Student: What surface does this nanobody cover on its target, a DUF3291 domain-containing protein from an unclassified Erythrobacter?

Target: MVYTVLTALKLRSPGHAPRFWWHTLRSLSQARKVPGNLSVAVNRLGDHYCTITTWENAGAMRAFAYRGAHKRAIRAFPRIATGYIHSYEGEPVSWDALMEIVTAKGRAYD

Starting nanobody: QVQLVESGGGLVQVGGSLRLSCVVSGSISGRYYMGWYRQAPGKRREMVADITPSGKTNYAGSVKGRFTISRDNAKKTSYLQMNNVKPEDTGVYYCRLLDGRDYWGQGTQVTVSS

Folding the sequences together gives this model.
């Protein structure tokens, strides 16, 4: 029973890149260390920075999401990026399918 | 409840063709992702082809140009046309549907013989 989270984020402007990457690198490092994380994969798809993370369950994902570096990233990202997030119980999808799934089913960051 | 039933598997000679079908029963919400995956003995299950909610198709590099995925939304059916099959295409082929919930079929065996 894998829990999957798909994200796709686009910078609001190039000037936000240093802050975006500082938060992103710290959040990825945190995710890989949290009990219940199964995988962390990243890729750039056009102008979107995308992630696929898998977790033992939704609880493990939430414990990661609202702590430490990722909690700080959640507070900062709305001002520096836009995009989509989608989570579900099930296996990940291919990178080629990610953008269409998050835009069709996901929650927007406006 | 949603069920996916694959059919069309079997024995096929190298260079031959085979068409797999996946019929979906039950209620599906909204537009949905469909995919075909395969698993050879002793290997991990891998994506072969998929169709996104908007209808865009994607293929694994090993099958691009030989396999074609399609779907008939009225019949709630997905097809995988396998042409010019190779020994490495042997495995169990699984249909997948993702509409916010992740559904898998039980699989159909494809065996490529020389």
């Amino acid at each position: 029973m894998v829990y999957t989270v798909l994200t796709a984020l686009k910078l609001r402007s190039p000037g936000h890149a240093p802050r975006f990457w500082w938060h992103t690198l710290r959040s990825l490092s945190q995710a890989r260390k949290v009990p219940g994380n199964l995988s962390v994969a990243v890729n750039r798809l056009g102008d979107h920075y995308c992630t696929i993370t898998t977790w033992e369950n939704a609880g493990a994902m939430r414990a990661f999401a609202y702590r430490g570096a990722h909690k700080r990233a959640i507070r900062a990202f709305p001002r520096i990026a836009t995009g989509y997030i989608h989570s579900y119980e099930g296996e990940p999808v291919s990178w080629d399918a990610l953008m269409e799934i998050v835009t069709a089913k996901g929650r927007a960051y406006d | 409840q949603v069920q996916l039933v694959e059919s069309g598997g079997g024995l096929v000679q190298v260079g031959g063709s085979l068409r797999l079908s996946c019929v979906v029963s039950g209620s599906i919400s909204g537009r949905y992702y469909m995919g075909w995956y395969r698993q050879a003995p002793g290997k991990r299950r891998e994506m072969v082809a998929d169709i996104t909610p908007s209808g865009k198709t994607n293929y694994a590099g090993s099958v691009k140009g030989r396999f074609t995925i399609s779907r008939d939304n009225a019949k709630k059916t997905s097809y995988l046309q396998m042409n010019n099959v190779k020994p490495e295409d042997t495995g169990v082929y699984y249909c997948r549907l993702l509409d916010g919930r992740d559904y898998w079929g039980q699989g159909t065996q494809v065996t490529v013989s020389s």

Tutor: It covers a strand and loop, target Y88 to S94, and the helical stretch from D96 to K105. Numbering is sequential along each chain, not an antibody scheme. All structures and mutation effects here come from prediction, not measurement.

Student: The first step is G to D at position 100, in the binder's CDR3, where glycine grazes target Y88. Should I worry about binding?

Tutor: No, it is predicted to improve. The aspartate forms a salt bridge with target K105, which probably outweighs binder S29's lost hydrogen bond to that lysine. This becomes the running best.

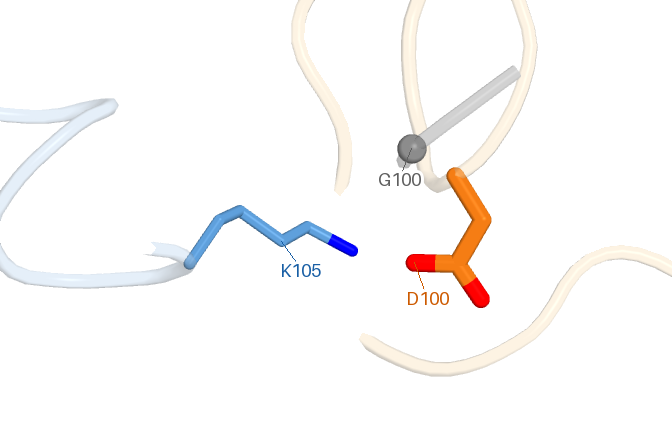
G to D at position 100 beside target K105, with the old side chain gray, the new orange and the target blue. The close-ups each come from a single predicted structure, whose polar contacts are dashed; the description keeps to bonds found in a majority of the models.

Student: Binder D102, also in CDR3, rests on target G90 and hydrogen-bonds to E91's backbone. Does D to R at position 102 raise affinity?

Tutor: No, predicted affinity is far poorer, with no reliable pose. Arginine may be too long to fit against this loop.

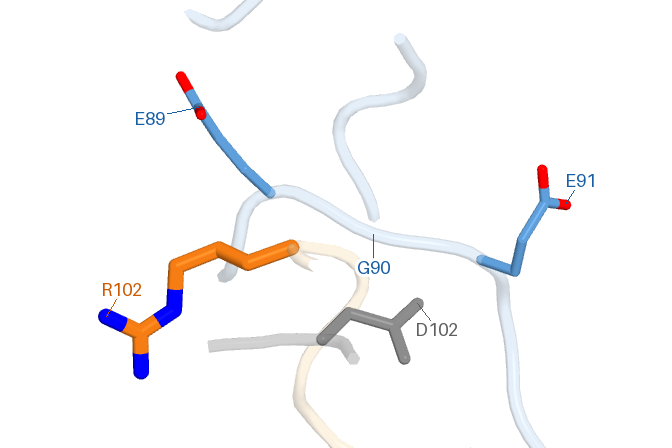
D to R at position 102, overlaid on the earlier pose, with target E89, G90 and E91.

Student: In CDR2, binder D50 hydrogen-bonds to target S94. Is D to F at position 50 tighter or looser?

Tutor: Far looser, by prediction, and its placement is uncertain. The ring cannot make that bond and may crowd the site.

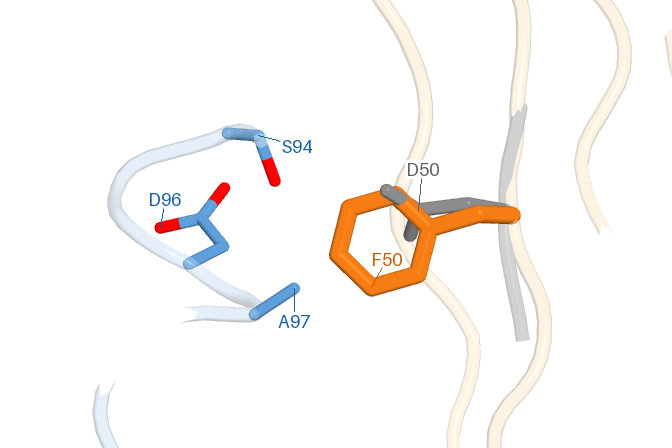
D to F at position 50, overlaid on the earlier pose, with target S94, D96 and A97.

Student: Binder Y33, in CDR1, lies against target V93, A97 and I101. How would you classify Y to F at position 33?

Tutor: Detrimental in the prediction. Phenylalanine touches the same three residues, so the hydroxyl seems to matter, though the contacts don't show why.

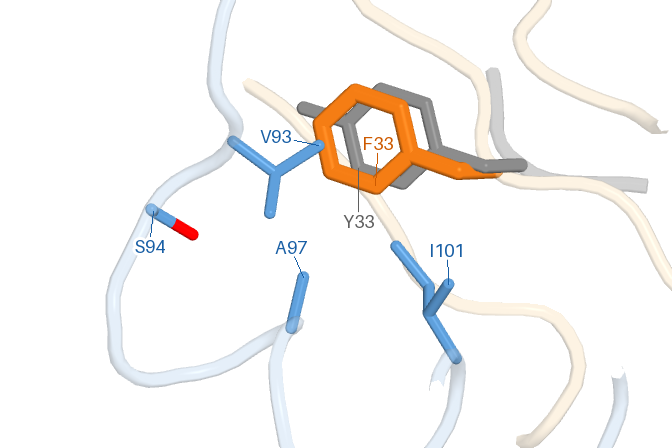
Y to F at position 33, with target V93, S94, A97 and I101.

Student: Binder S54, in CDR2, hydrogen-bonds to target E100 through backbone and side chain. Does S to N at position 54 at least equal the running best?

Tutor: Yes, it is predicted to match it. Asparagine keeps one bond to target E100, which may suffice. Serine stays.

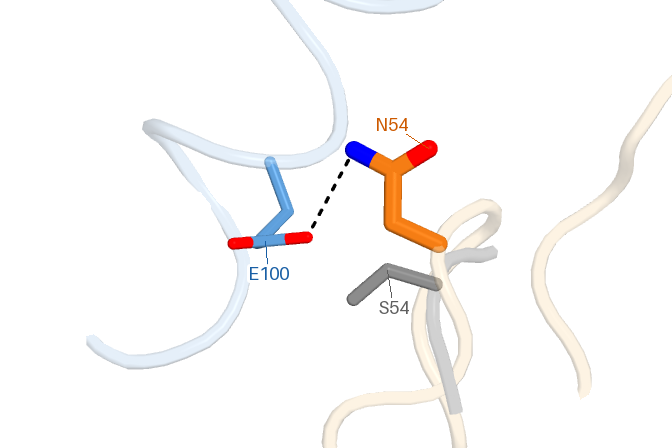
S to N at position 54, with target E100.

Student: Might D to L at position 102 wreck binding, given the aspartate's hold on target G90 and E91?

Tutor: Yes, binding is predicted to worsen sharply, and no dependable pose emerges. Leucine's side chain cannot hydrogen-bond, a likely problem against exposed backbone.

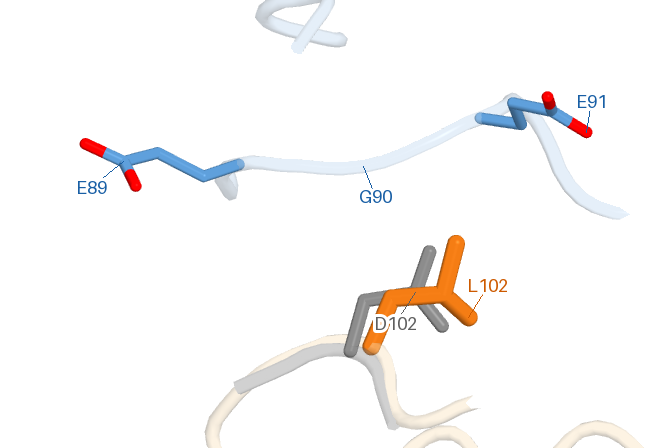
D to L at position 102, with target E89, G90 and E91.

Student: Does Y to H at position 33, replacing the ring on target V93, A97 and I101, give better affinity?

Tutor: No, poorer computed affinity. Histidine reaches only I101 of the three, and binder D50 loses its bond to target S94. A smaller, more polar ring probably covers this hydrophobic patch less well.

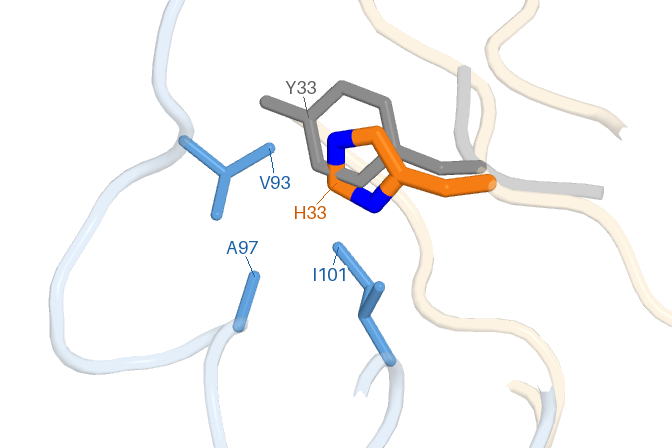
Y to H at position 33, with target V93, A97 and I101.

Student: Binder L98, in CDR3, leans on target Y88. Is L to I at position 98 tighter or looser?

Tutor: Much looser in the prediction, without a trustworthy pose. Both residues are hydrophobic, so isoleucine's branching next to the backbone may be the trouble.

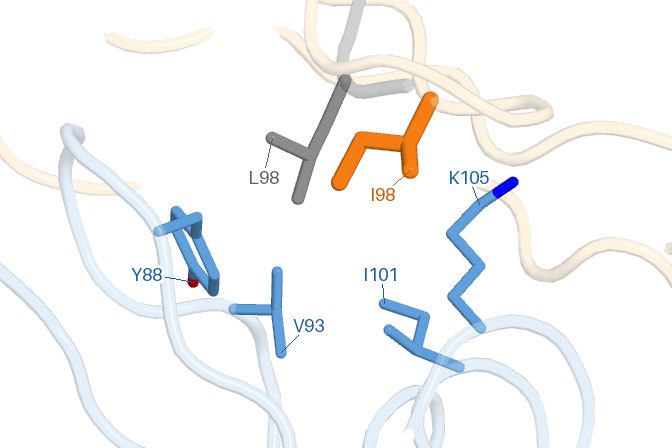
L to I at position 98, with target Y88, V93, I101 and K105.

Student: How would you classify K to H at position 56, in CDR2, plus D to N at position 102? The lysine brushes target D96, and the aspartate meets G90 and E91.

Tutor: Strongly detrimental, as computed, with the pose unresolved. Both mutations remove a charge, but this step cannot apportion blame.

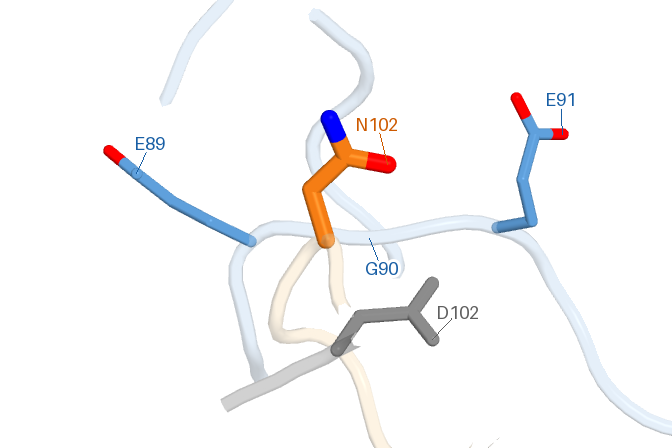
D to N at position 102, overlaid on the earlier pose, with target E89, G90 and E91.

Student: Binder N58, in CDR2, sits against target D96. Does N to S at position 58 measure up to the running best?

Tutor: Yes, and is predicted to surpass it. Serine keeps that contact, while binder K56 settles onto target D96 and binder D50 gains a bond to target S94's backbone. The smaller residue perhaps lets its neighbors approach. It carries forward.

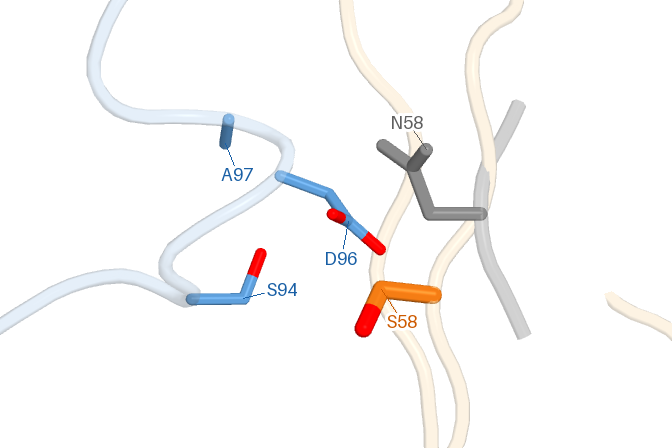
N to S at position 58, with target S94, D96 and A97.

Student: Next come P to Y at position 53 and K to R at position 56, both in CDR2, where the old residues contact target E100 and D96 respectively. Should I worry?

Tutor: No, binding is expected to strengthen. Binder Y53 donates a backbone hydrogen bond to target E100, which proline cannot do. Binder R56 forms a salt bridge with target D96 and bonds to its backbone. Either could help, and both join the running best.

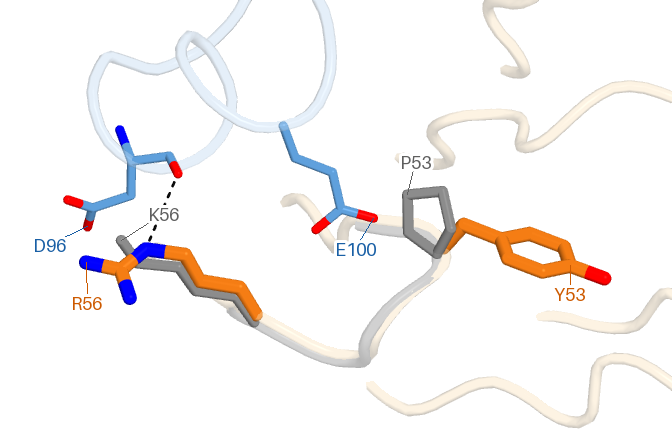
P to Y at position 53 and K to R at position 56, with target D96 and E100.

Student: Does S to W at position 54 with L to Y at position 98 improve affinity? The serine bonds to target E100, and the leucine touches Y88.

Tutor: No, modelled affinity is poorer. Binder Y98 keeps the contact with target Y88 and adds H86 and K105. However, binder W54 lacks serine's side-chain bond to target E100, and binder R31 loses its salt bridge there. Those losses may dominate, but neither mutation is isolated.

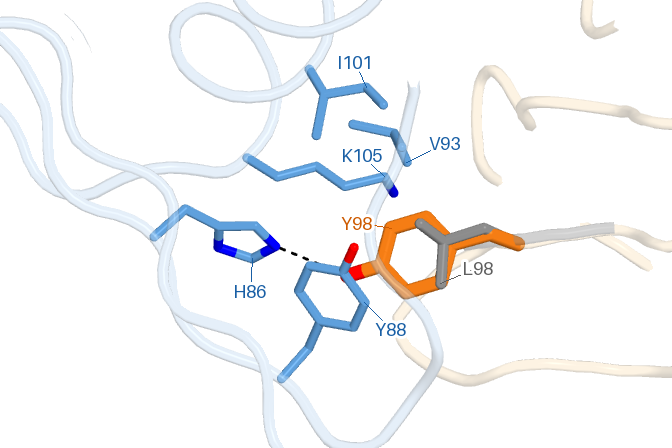
L to Y at position 98, with target H86, Y88, V93, I101 and K105.

Student: Binder D99, in CDR3, forms a salt bridge with target K105. Is D to Y at position 99 tighter or looser?

Tutor: Neither, as predicted affinity is about equal. Tyrosine only skims target K105, and binder D100 loses its bridge too. New backbone bonds, from binder R31 to target K105 and binder D102 to target E89, may compensate. Aspartate stays.

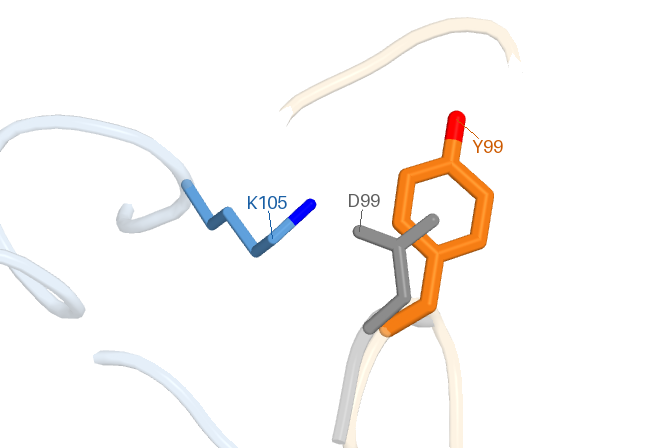
D to Y at position 99, with target K105.

Student: How would you classify D to N at position 102 alone, where aspartate contacts target G90 and E91's backbone?

Tutor: Detrimental, the prediction says. Asparagine still touches target G90 and bonds to E91, but no longer to its backbone, and binder R56 loses its salt bridge. With arginine and leucine also faring badly, the backbone bond seems to need aspartate's carboxylate.

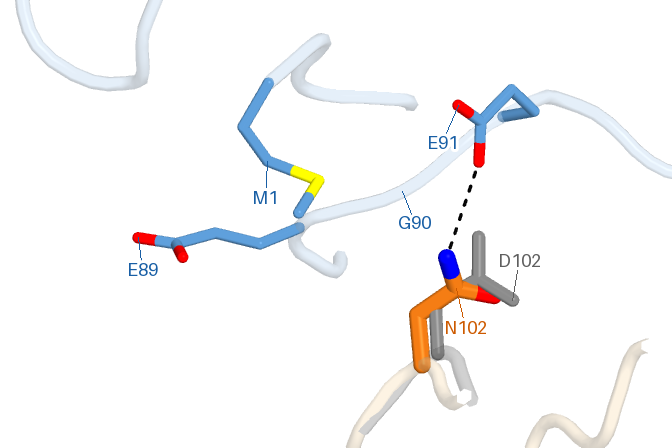
D to N at position 102, with target M1, E89, G90 and E91.

Student: On this running best, leucine still contacts target Y88. Does L to I at position 98 hold its own here?

Tutor: No, it is predicted to fall far short, again with no credible pose. The CDR2 gains apparently cannot offset the altered shape.

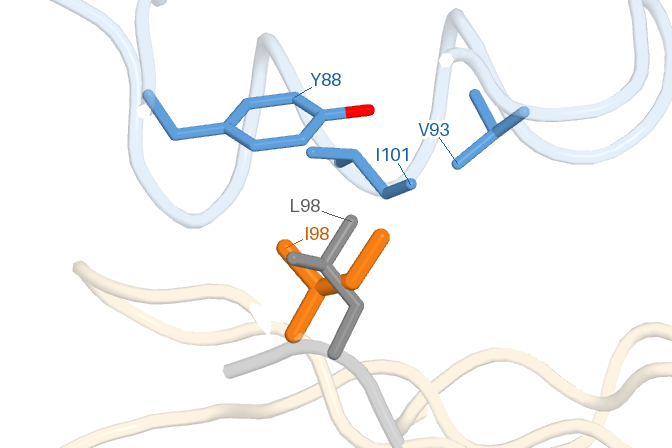
L to I at position 98, with target Y88, V93 and I101.

Student: Could D to E at position 100 spoil binding, since the aspartate pairs with target K105?

Tutor: No, predicted binding is about unchanged. Glutamate makes the same salt bridge, so either length seems to serve. Aspartate stays.

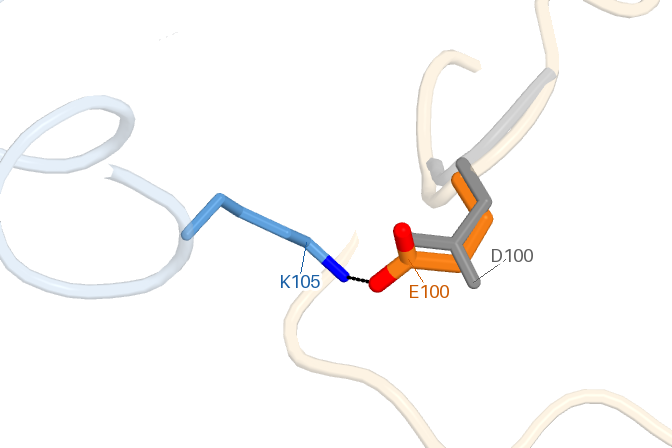
D to E at position 100, with target K105.

Student: Binder R56 holds target D96 by a salt bridge and a bond to its backbone. Does R to K at position 56 give better affinity?

Tutor: No, about equal in the prediction, so arginine stays. Lysine merely rests against target D96, which suggests that the earlier paired gain comes mainly from binder Y53.

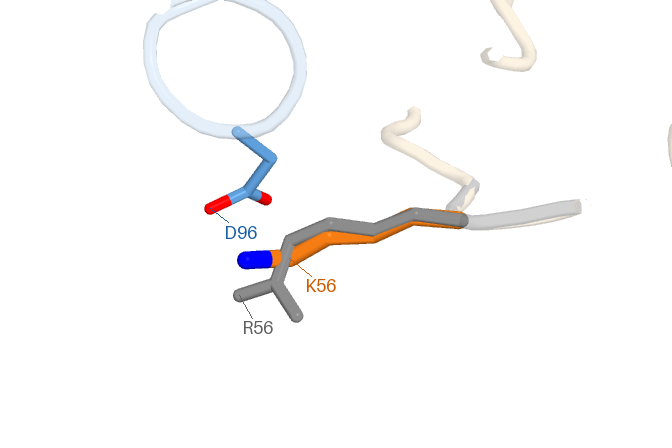
R to K at position 56, with target D96.

Student: Which design is best overall?

Tutor: The one with N to S at position 58, P to Y at position 53, K to R at position 56 and G to D at position 100. It has a confident modelled interface and is predicted to bind far better than the start.

Final nanobody: QVQLVESGGGLVQVGGSLRLSCVVSGSISGRYYMGWYRQAPGKRREMVADITYSGRTSYAGSVKGRFTISRDNAKKTSYLQMNNVKPEDTGVYYCRLLDDRDYWGQGTQVTVSS

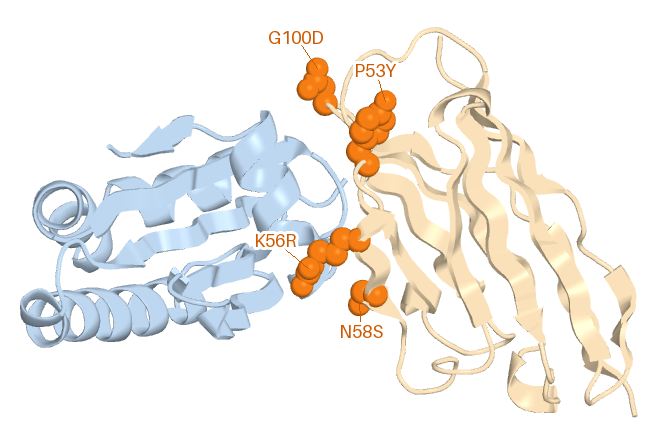
The final complex, with the target pale blue, the binder pale orange and the mutated side chains as orange spheres.

Student: So what does this target want from a binder?

Tutor: Along the target's strand and loop, the predictions favor binder L98 on Y88, binder D102 against E91's backbone and binder D50 at S94. They prefer tyrosine at binder position 33 over the hydrophobic patch.

Along the helix, they favor hydrogen-bond donors facing target E100, including a free backbone NH at binder position 53. They also favor a small serine at 58, lysine or arginine at 56 beside target D96, and either acid at 100 near target K105. Position 99 tolerates tyrosine, and 54 tolerates asparagine.

They argue against replacing binder D102, against phenylalanine at 50 or isoleucine at 98, and against assuming that a similar side chain is a safe swap.